# Antibody variants against a bacterial XRE family transcriptional regulator

The target, a bacterial XRE family transcriptional regulator: MSKPNPIPIRLKEARKRANMTQKELGIRIGMDQSSASSRMNHYEKDRHTPDVQTLQRMADELGVPLNYFFCENTESAELACLISRLSTEEKQKLIEQLNK

The starting Fv, with heavy chain (HC) and light chain (LC) each numbered sequentially: VH: EVQLVQSGAEVKKPGESLKISCKGSGYGFTPIGMGWVRQMPGKGLEWMGIIYFGSSITRYSPSFQGQVTISADKSITTAYLQWSSLKASDTAMYYCARLEFGLDSLEDHWGQGTLVTVSS VL: DIVMTQTPLSSPVTLGQPASISCRSSQSLLNEDGDQQLYWLQQRPGQPPRLLIYEASKRLSGVPDRFSGSGAGTDFTLKISRVEAEDVGVYYCMQMLGSHWTFGGGTKVEIK

In silico complex, binder last:
């Protein structure tokens, strides 16, 4: 069996966390008001895959890093979010800790 | 420990301008947006509006559209509430607030409040 | 605008007795993901508000289990099973459906 596409799951997860409708997210990333809901629903139903520029705009509005959308499990997705909030110095310390 | 720290109390005269601030800080702070709530003396809570840091889109309650300006400086995670010409009826406590949703959890964060007094 | 109507306006309660607060919305608060967008807040005297209940029935961390929320659609209830002195304050319902929030008028809970 092929692995499921993580983007729809991560998109819905992040959108729910932000307490945001499909329509509102679509509008905030520049979609026309008349089509935003249906276009966003197609992404969450895996009927269409957003391009990288669209994913980046969604990441910015949802407060998640771009790589969040490619995380295959919840643990990796949560780590991606936590790491993105660290300063350069904090990231460096974490890299040192993990390399021990 | 996410914290929202608001600027100090203000005493103003009608017709003066004012800009108050709300700065977010702390581990786990996510810069999605910041909302503003008014509470007039002895009265209930009123939603004024919100700014989203990513898009810079603002959403105002109809009662406050055109009455105040909500803005932000994303580089310092600070939101602002602004009047071009204060009225005595603007005398109130102003709170900033945000919600941080988890998968099965929610955290709320409120500023300490900024008391604005407008009198002749 | 979604109008939130709260009753009673004031709820004087004997210590250890239950309190019940009602909130009605002018339209359904069910969102596209199947969650009720109704929230309950507490404001103790002289303090900022804090959330107690989210999505109609879910308690925030650190909120005592004597607080419970119920309801769906347009009718919601907050119950305090055994009122304690620290529960004195004003309680608000709030809707978060769509792009902006609306509060109920508040219910003052006080010890008689």
């Amino acid at each position: 069996m092929s692995k499921p596409n993580p983007i729809p799951i991560r998109l819905k997860e992040a959108r729910k966390r932000a307490n945001m409708t499909q329509k509102e997210l679509g509008i905030r990333i520049g979609m026309d008001q008349s089509s935003a809901s249906s276009r966003m629903n197609h992404y969450e139903k895996d009927r269409h895959t957003p391009d990288v520029q669209t994913l980046q705009r969604m990441a910015d509005e949802l407060g998640v890093p771009l790589n969040y959308f490619f995380c295959e499990n919840t643990e990796s997705a949560e780590l991606a979010c936590l790491i993105s909030r660290l300063s350069t110095e904090e990231k460096q310390k974490l890299i040192e800790q993990l390399n021990k | 420990e996410v914290q929202l720290v608001q600027s100090g109390a203000e005493v103003k005269k009608p017709g003066e301008s004012l800009k108050i601030s709300c700065k977010g800080s702390g581990y786990g702070f996510t810069p999605i947006g910041m909302g503003w709530v008014r509470q007039m003396p002895g009265k209930g809570l009123e939603w004024m509006g919100i700014i989203y840091f990513g898009s810079s889109i603002t959403r105002y309650s109809p009662s406050f559209q055109g009455q105040v300006t909500i803005s932000a400086d994303k580089s310092i995670t600070t939101a602002y509430l602004q009047w071009s010409s204060l009225k005595a009826s603007d005398t109130a406590m102003y709170y900033c607030a945000r919600l941080e949703f988890g998968l099965d959890s929610l955290e709320d964060h409120w500023g300490q409040g900024t008391l604005v007094t407008v009198s002749s | 605008d979604i109008v939130m109507t709260q009753t009673p306006l004031s709820s004087p309660v004997t210590l250890g007795q239950p309190a019940s607060i009602s909130c009605r919305s002018s339209q359904s608060l069910l969102n596209e993901d199947g969650d009720q967008q109704l929230y309950w807040l507490q404001q103790r005297p002289g303090q900022p508000p804090r959330l107690l209940i989210y999505e109609a029935s879910k308690r925030l961390s650190g909120v005592p289990d004597r607080f419970s929320g119920s309801g769906a659609g347009t009718d919601f209830t907050l119950k305090i099973s055994r009122v304690e002195a620290e529960d004195v304050g004003v309680y608000y319902c709030m809707q978060m459906l769509g792009s902006h929030w609306t509060f109920g008028g508040g219910t003052k809970v006080e010890i008689k």

Every structure and outcome described here was predicted by computation, and none was measured.

## Variant 1

LC aspartate 33 to glutamate and LC glutamine 37 to serine, both in CDR-L1, scored level with the start, which remained the running best. LC Glu33 preserved the salt bridge to target Arg15 and the packing against target Lys16. The short LC Ser37 lost the hydrogen bond to target Asn19, and LC Glu32 lost its bridge to target Arg15, at no evident net cost.

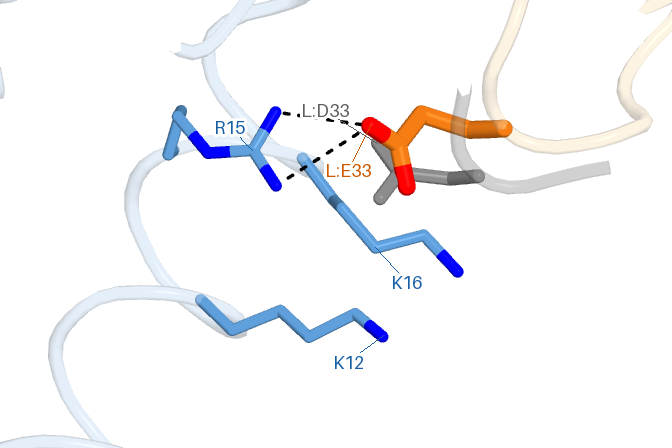
LC aspartate 33 to glutamate near target Lys12, Arg15 and Lys16, with the old side chain gray, the new one orange and target residues blue. Each close-up shows one of several predicted models, with close polar atoms joined by dashes; the text counts only contacts that most of the models share.

## Variant 2

HC aspartate 108 to glutamate, in CDR-H3, left predicted affinity essentially unchanged and was not kept. Neither acid made a lasting contact with the target.

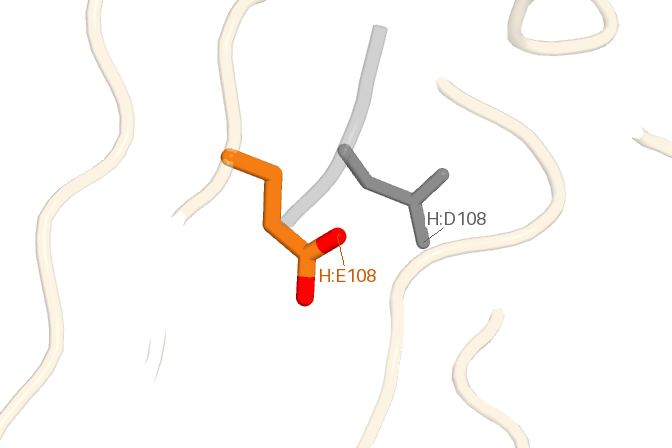
HC aspartate 108 to glutamate, with no target residue close enough to draw.

## Variant 3

HC glycine 28 to aspartate, HC serine 55 to lysine and LC glutamate 32 to tryptophan together scored far below the running best. HC Gly28 had only grazed the target, but HC Ser55 had hydrogen-bonded to target Glu61, and LC Glu32 had paired with target Arg15. The variant could not be placed reliably, and no single edit could be blamed.

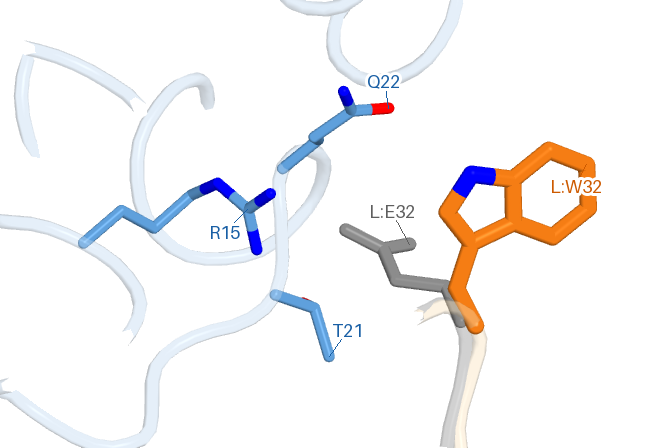
LC glutamate 32 to tryptophan, superposed on the earlier pose, with target Arg15, Thr21 and Gln22.

## Variant 4

With LC glutamine 37 to lysine and LC lysine 58 to asparagine, the modelled interface improved, and both edits were carried forward. LC Lys37 kept the hydrogen bond to target Asn19, while LC position 58, in CDR-L2, made no steady contact either way. The benefit may have been indirect: in CDR-H3, HC Phe101 traded packing on target Asn19 for a backbone hydrogen bond with target Arg17, and HC Leu103 reached target Cys81.

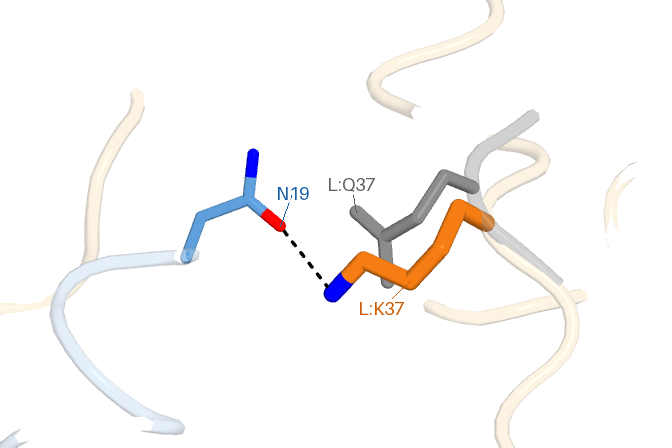
LC glutamine 37 to lysine beside target Asn19.

## Variant 5

HC threonine 30 to arginine and HC serine 55 to arginine roughly tied with the running best and were set aside. In a shifted pose, HC Arg30 engaged target Arg85, which threonine had merely brushed, and HC Arg55 replaced serine's hydrogen bonds to target Glu61 with a salt bridge. Hydrogen bonds lost by HC Tyr52 and HC Phe101 may have offset these gains.

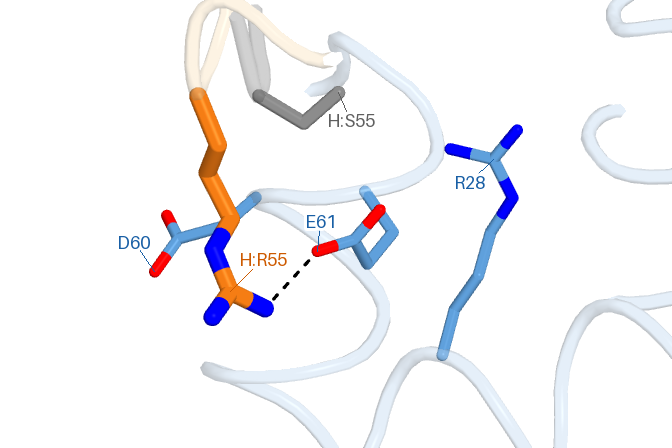
HC serine 55 to arginine with target Arg28, Asp60 and Glu61, the old binder superposed on the new pose.

## Variant 6

LC tryptophan 101 to histidine, in CDR-L3, outperformed the running best in silico and replaced it. Both rings only skimmed target Asn19, so local contacts did not explain the gain. Elsewhere, HC Ser55 came to rest against target Arg28.

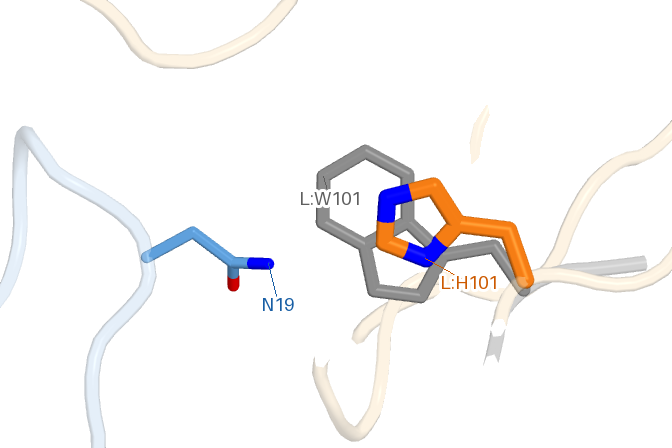
LC tryptophan 101 to histidine near target Asn19.

## Variant 7

LC glutamate 32 to arginine decreased predicted affinity. The glutamate had bridged to target Arg15, packed against target Thr21 and hydrogen-bonded to the backbone of target Gln22. Arginine gave all this up for a glancing contact with target Ser37, plausibly because its positive charge was unwelcome beside target Arg15.

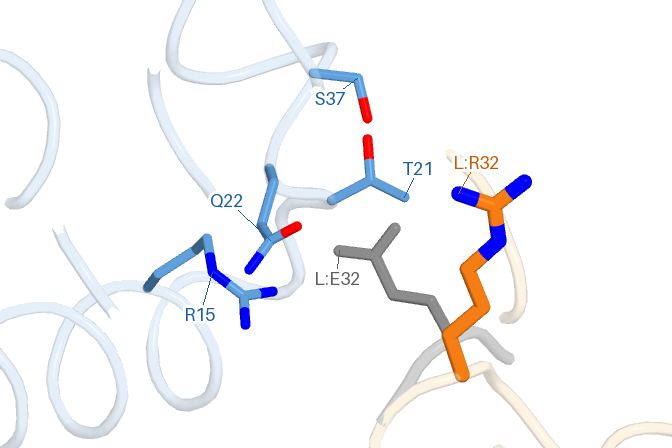
LC glutamate 32 to arginine with target Arg15, Thr21, Gln22 and Ser37.

## Variant 8

HC tyrosine 27 to methionine, in CDR-H1, scored on a par with the running best and was not adopted. Tyrosine had lain against target Arg85 and Leu86, and methionine kept only the leucine contact, suggesting that the ring was dispensable.

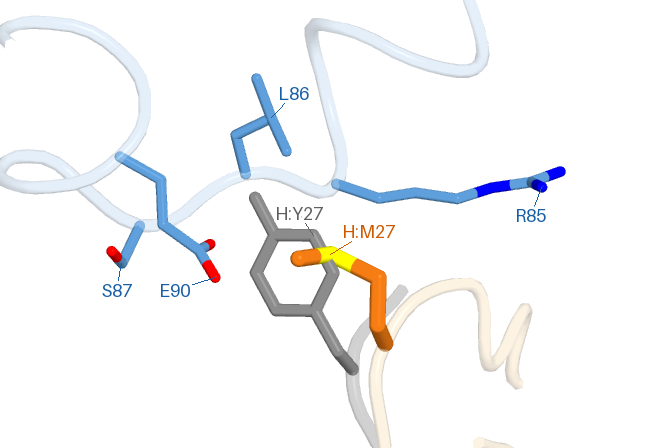
HC tyrosine 27 to methionine with target Arg85, Leu86, Ser87 and Glu90.

## Variant 9

After HC tyrosine 52 to aspartate, in CDR-H2, the modelled interface deteriorated sharply. Tyrosine had both packed against target Arg28 and hydrogen-bonded to it, whereas aspartate yielded no trustworthy pose. An acid might seem a natural partner for arginine, but it probably could not replace the ring's broad surface, and target Glu24 and Glu61 may have repelled it.

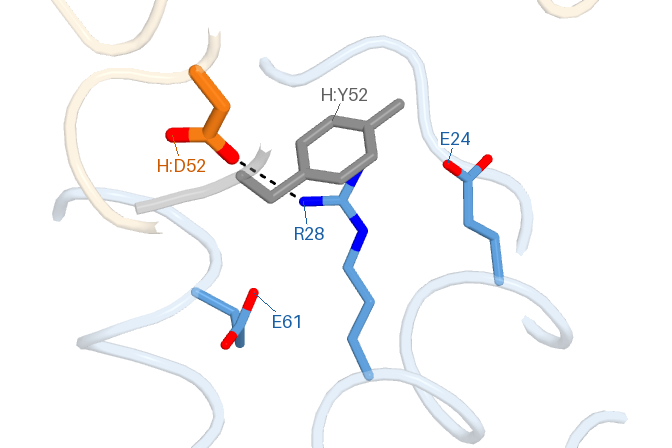
HC tyrosine 52 to aspartate with target Glu24, Arg28 and Glu61.

## Variant 10

The combination of HC glycine 28 to glutamate, HC aspartate 104 to tryptophan and LC glutamate 32 to serine underperformed in silico. HC Glu28 leaned on target Arg85, and HC Trp104 exchanged a salt bridge with that residue for packing against target Arg17, Tyr68, Glu78 and Cys81. LC Ser32 lost the glutamate's contacts, including the bridge to target Arg15. The added packing apparently did not repay the losses.

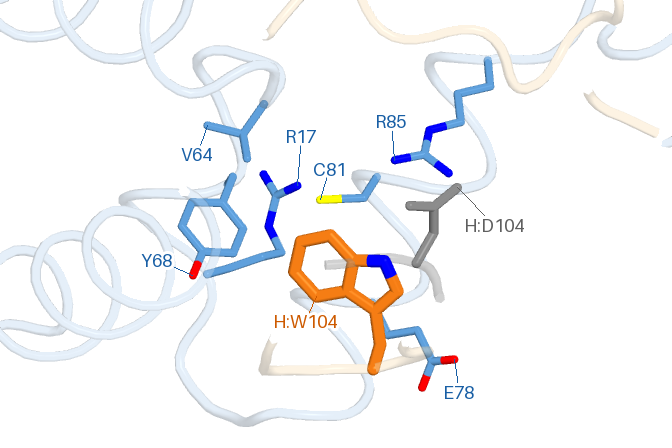
HC aspartate 104 to tryptophan with target Arg17, Tyr68, Glu78, Cys81 and Arg85, the old binder superposed on the new pose.

## Variant 11

HC aspartate 108 to phenylalanine increased predicted affinity and entered the running best. Neither residue held a contact with the target, but HC Phe101 gained packing against target Ala14, Gly63 and Val64 while losing its backbone bond to target Arg17. The edit may have reshaped CDR-H3 so that this ring sat better on a nonpolar patch.

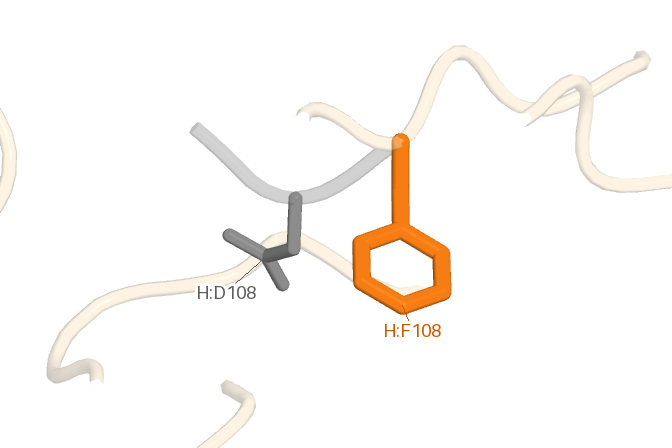
HC aspartate 108 to phenylalanine, with no target residue within drawing range.

## Variant 12

HC isoleucine 32 to tyrosine with LC glutamate 32 to tyrosine scored far below the running best, and no dependable pose emerged. HC Ile32 had fitted against target Ala18 and Leu62, whereas LC Glu32 by then had no stable contact. Crowding at the HC site was therefore a plausible cause, though the edits were not separated.

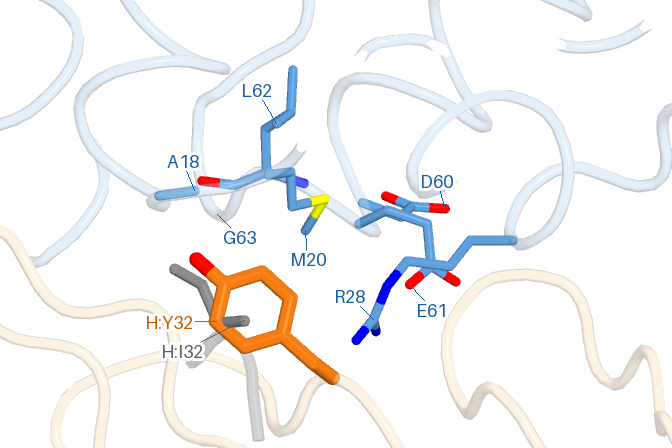
HC isoleucine 32 to tyrosine among target residues including Ala18, Met20 and Leu62.

## Variant 13

With LC methionine 96 to histidine, in CDR-L3, predicted affinity decreased. Histidine retained the packing and backbone hydrogen bond to target Asn19 and added a side-chain hydrogen bond. However, HC Ile32 lost its packing against target Ala18, hinting that the stiffer ring disturbed the wider fit.

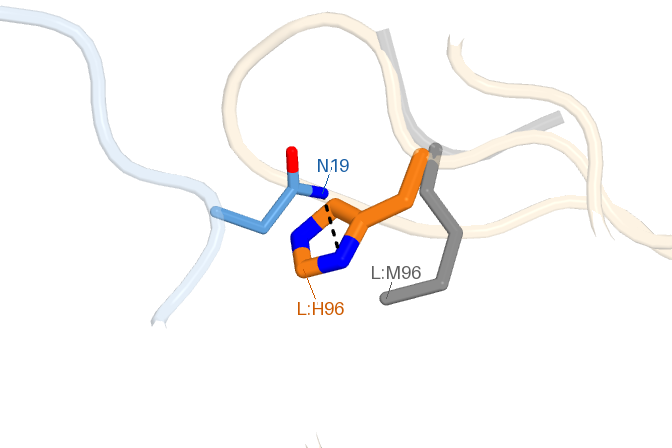
LC methionine 96 to histidine beside target Asn19.

## Variant 14

HC arginine 59 to valine and HC aspartate 104 to tyrosine underperformed in silico by a wide margin. Valine abolished the CDR-H2 salt bridge to target Glu24, while HC position 104 only brushed target Arg17 before and after. The lost bridge was the likelier cause, although neither edit was tried alone.

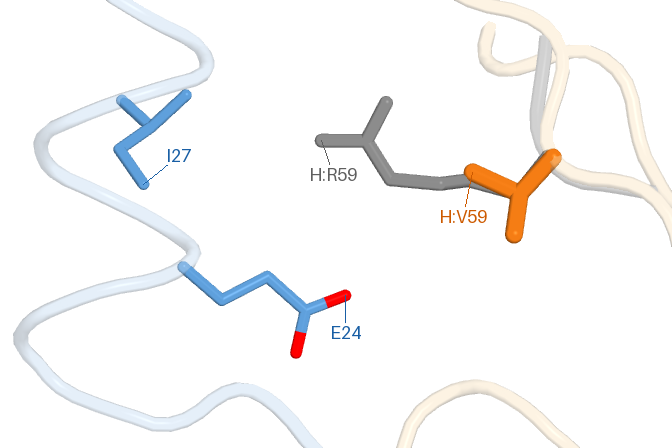
HC arginine 59 to valine with target Glu24 and Ile27.

## Variant 15

HC glycine 102 to proline made the modelled interface deteriorate. Both residues were marginal to the contact surface, but neighbouring HC Phe101 left target Ala14, Gly63 and Val64, while HC Leu103 picked up target Glu13, Arg17 and Tyr68. Proline's restricted backbone probably imposed a less suitable shape on CDR-H3.

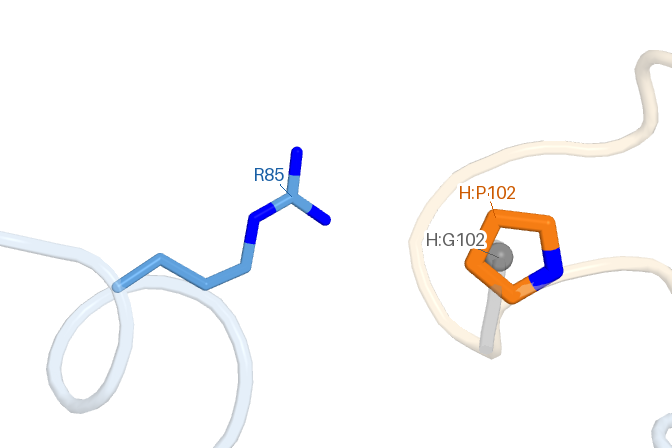
HC glycine 102 to proline near target Arg85.

## Variant 16

HC threonine 30 to arginine, HC serine 105 to alanine and LC histidine 101 to tryptophan together scored above the running best, and all were kept. HC Arg30 formed a salt bridge with target Asp60, where threonine had only grazed target Gly63. HC Ala105 and the restored LC Trp101, like their predecessors, scarcely met target Arg17 and Asn19, respectively. The bridge was the visible gain, but its contribution was not isolated.

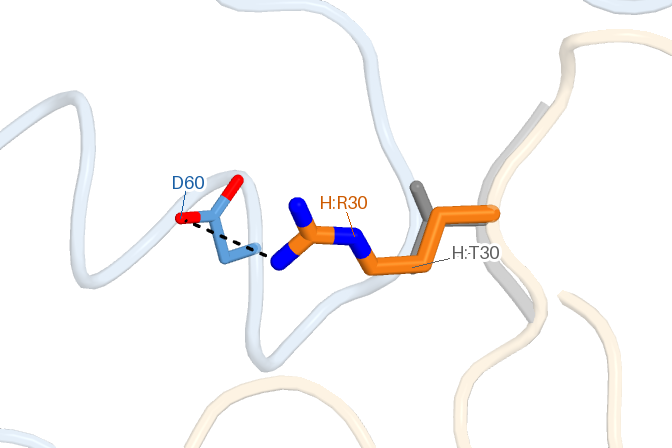
HC threonine 30 to arginine beside target Asp60.

## Variant 17

With HC phenylalanine 29 to glutamine, HC tyrosine 52 to glutamate and LC lysine 37 to serine, predicted affinity decreased steeply, and the pose became uncertain. HC Phe29 had been peripheral, HC Tyr52 had rested on target Arg28, and LC Lys37 had hydrogen-bonded to target Asn19. The result echoed the acid at HC position 52 in variant 9, though the other edits may have contributed.

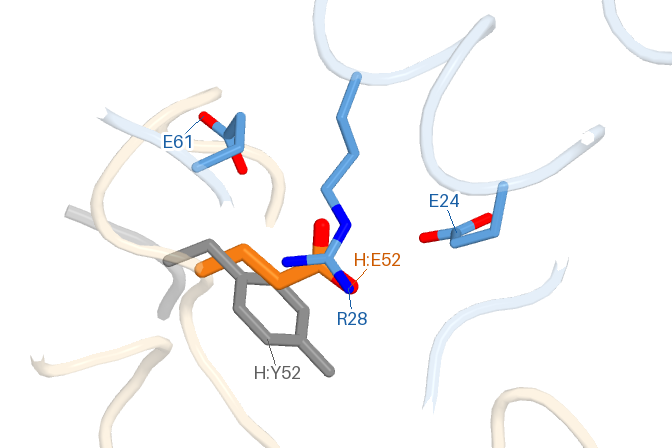
HC tyrosine 52 to glutamate, superposed on the earlier pose, with target Glu24, Arg28 and Glu61.

## What this target wants from a binder

Variant 16 was the overall best, scoring far above the start with a confidently predicted interface. It differed from the start by HC Arg30, Ala105 and Phe108 and by LC Lys37 and Asn58.

Its sequence: VH: EVQLVQSGAEVKKPGESLKISCKGSGYGFRPIGMGWVRQMPGKGLEWMGIIYFGSSITRYSPSFQGQVTISADKSITTAYLQWSSLKASDTAMYYCARLEFGLDALEFHWGQGTLVTVSS VL: DIVMTQTPLSSPVTLGQPASISCRSSQSLLNEDGDQKLYWLQQRPGQPPRLLIYEASNRLSGVPDRFSGSGAGTDFTLKISRVEAEDVGVYYCMQMLGSHWTFGGGTKVEIK

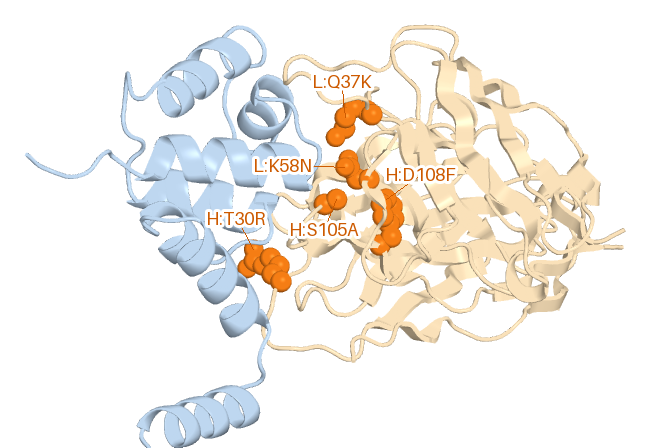
The whole final complex, with the target pale blue, the binder pale orange and side chains that differ from the start as orange spheres.

The predictions favored nonpolar and aromatic packing from the heavy chain: HC Ile32 on target Ala18 and Leu62, HC Tyr52 and Ile57 on target Arg28, and HC Phe101 among target Ala14, Arg17, Gly63, Val64 and Cys81. HC Leu103 and Leu106 added packing and backbone hydrogen bonds to target Arg17. HC Gly102 and Phe108 were also preferred, probably for their effect on loop shape.

Around this packing, the favored design matched charges, with HC Arg30 and Arg59 facing target Asp60 and Glu24, and LC Asp33 and Asp35 facing target Arg15 and Lys16. The small, polar HC Ser55 hydrogen-bonded to target Glu61, while LC Lys37 and the backbone of LC Met96 held target Asn19.

The predictions argued against an acid at HC 52, proline at HC 102, arginine at LC 32 and histidine at LC 96. On the less direct evidence of combined edits, they also disfavored a bulky ring at HC 32 and the loss of HC Arg59.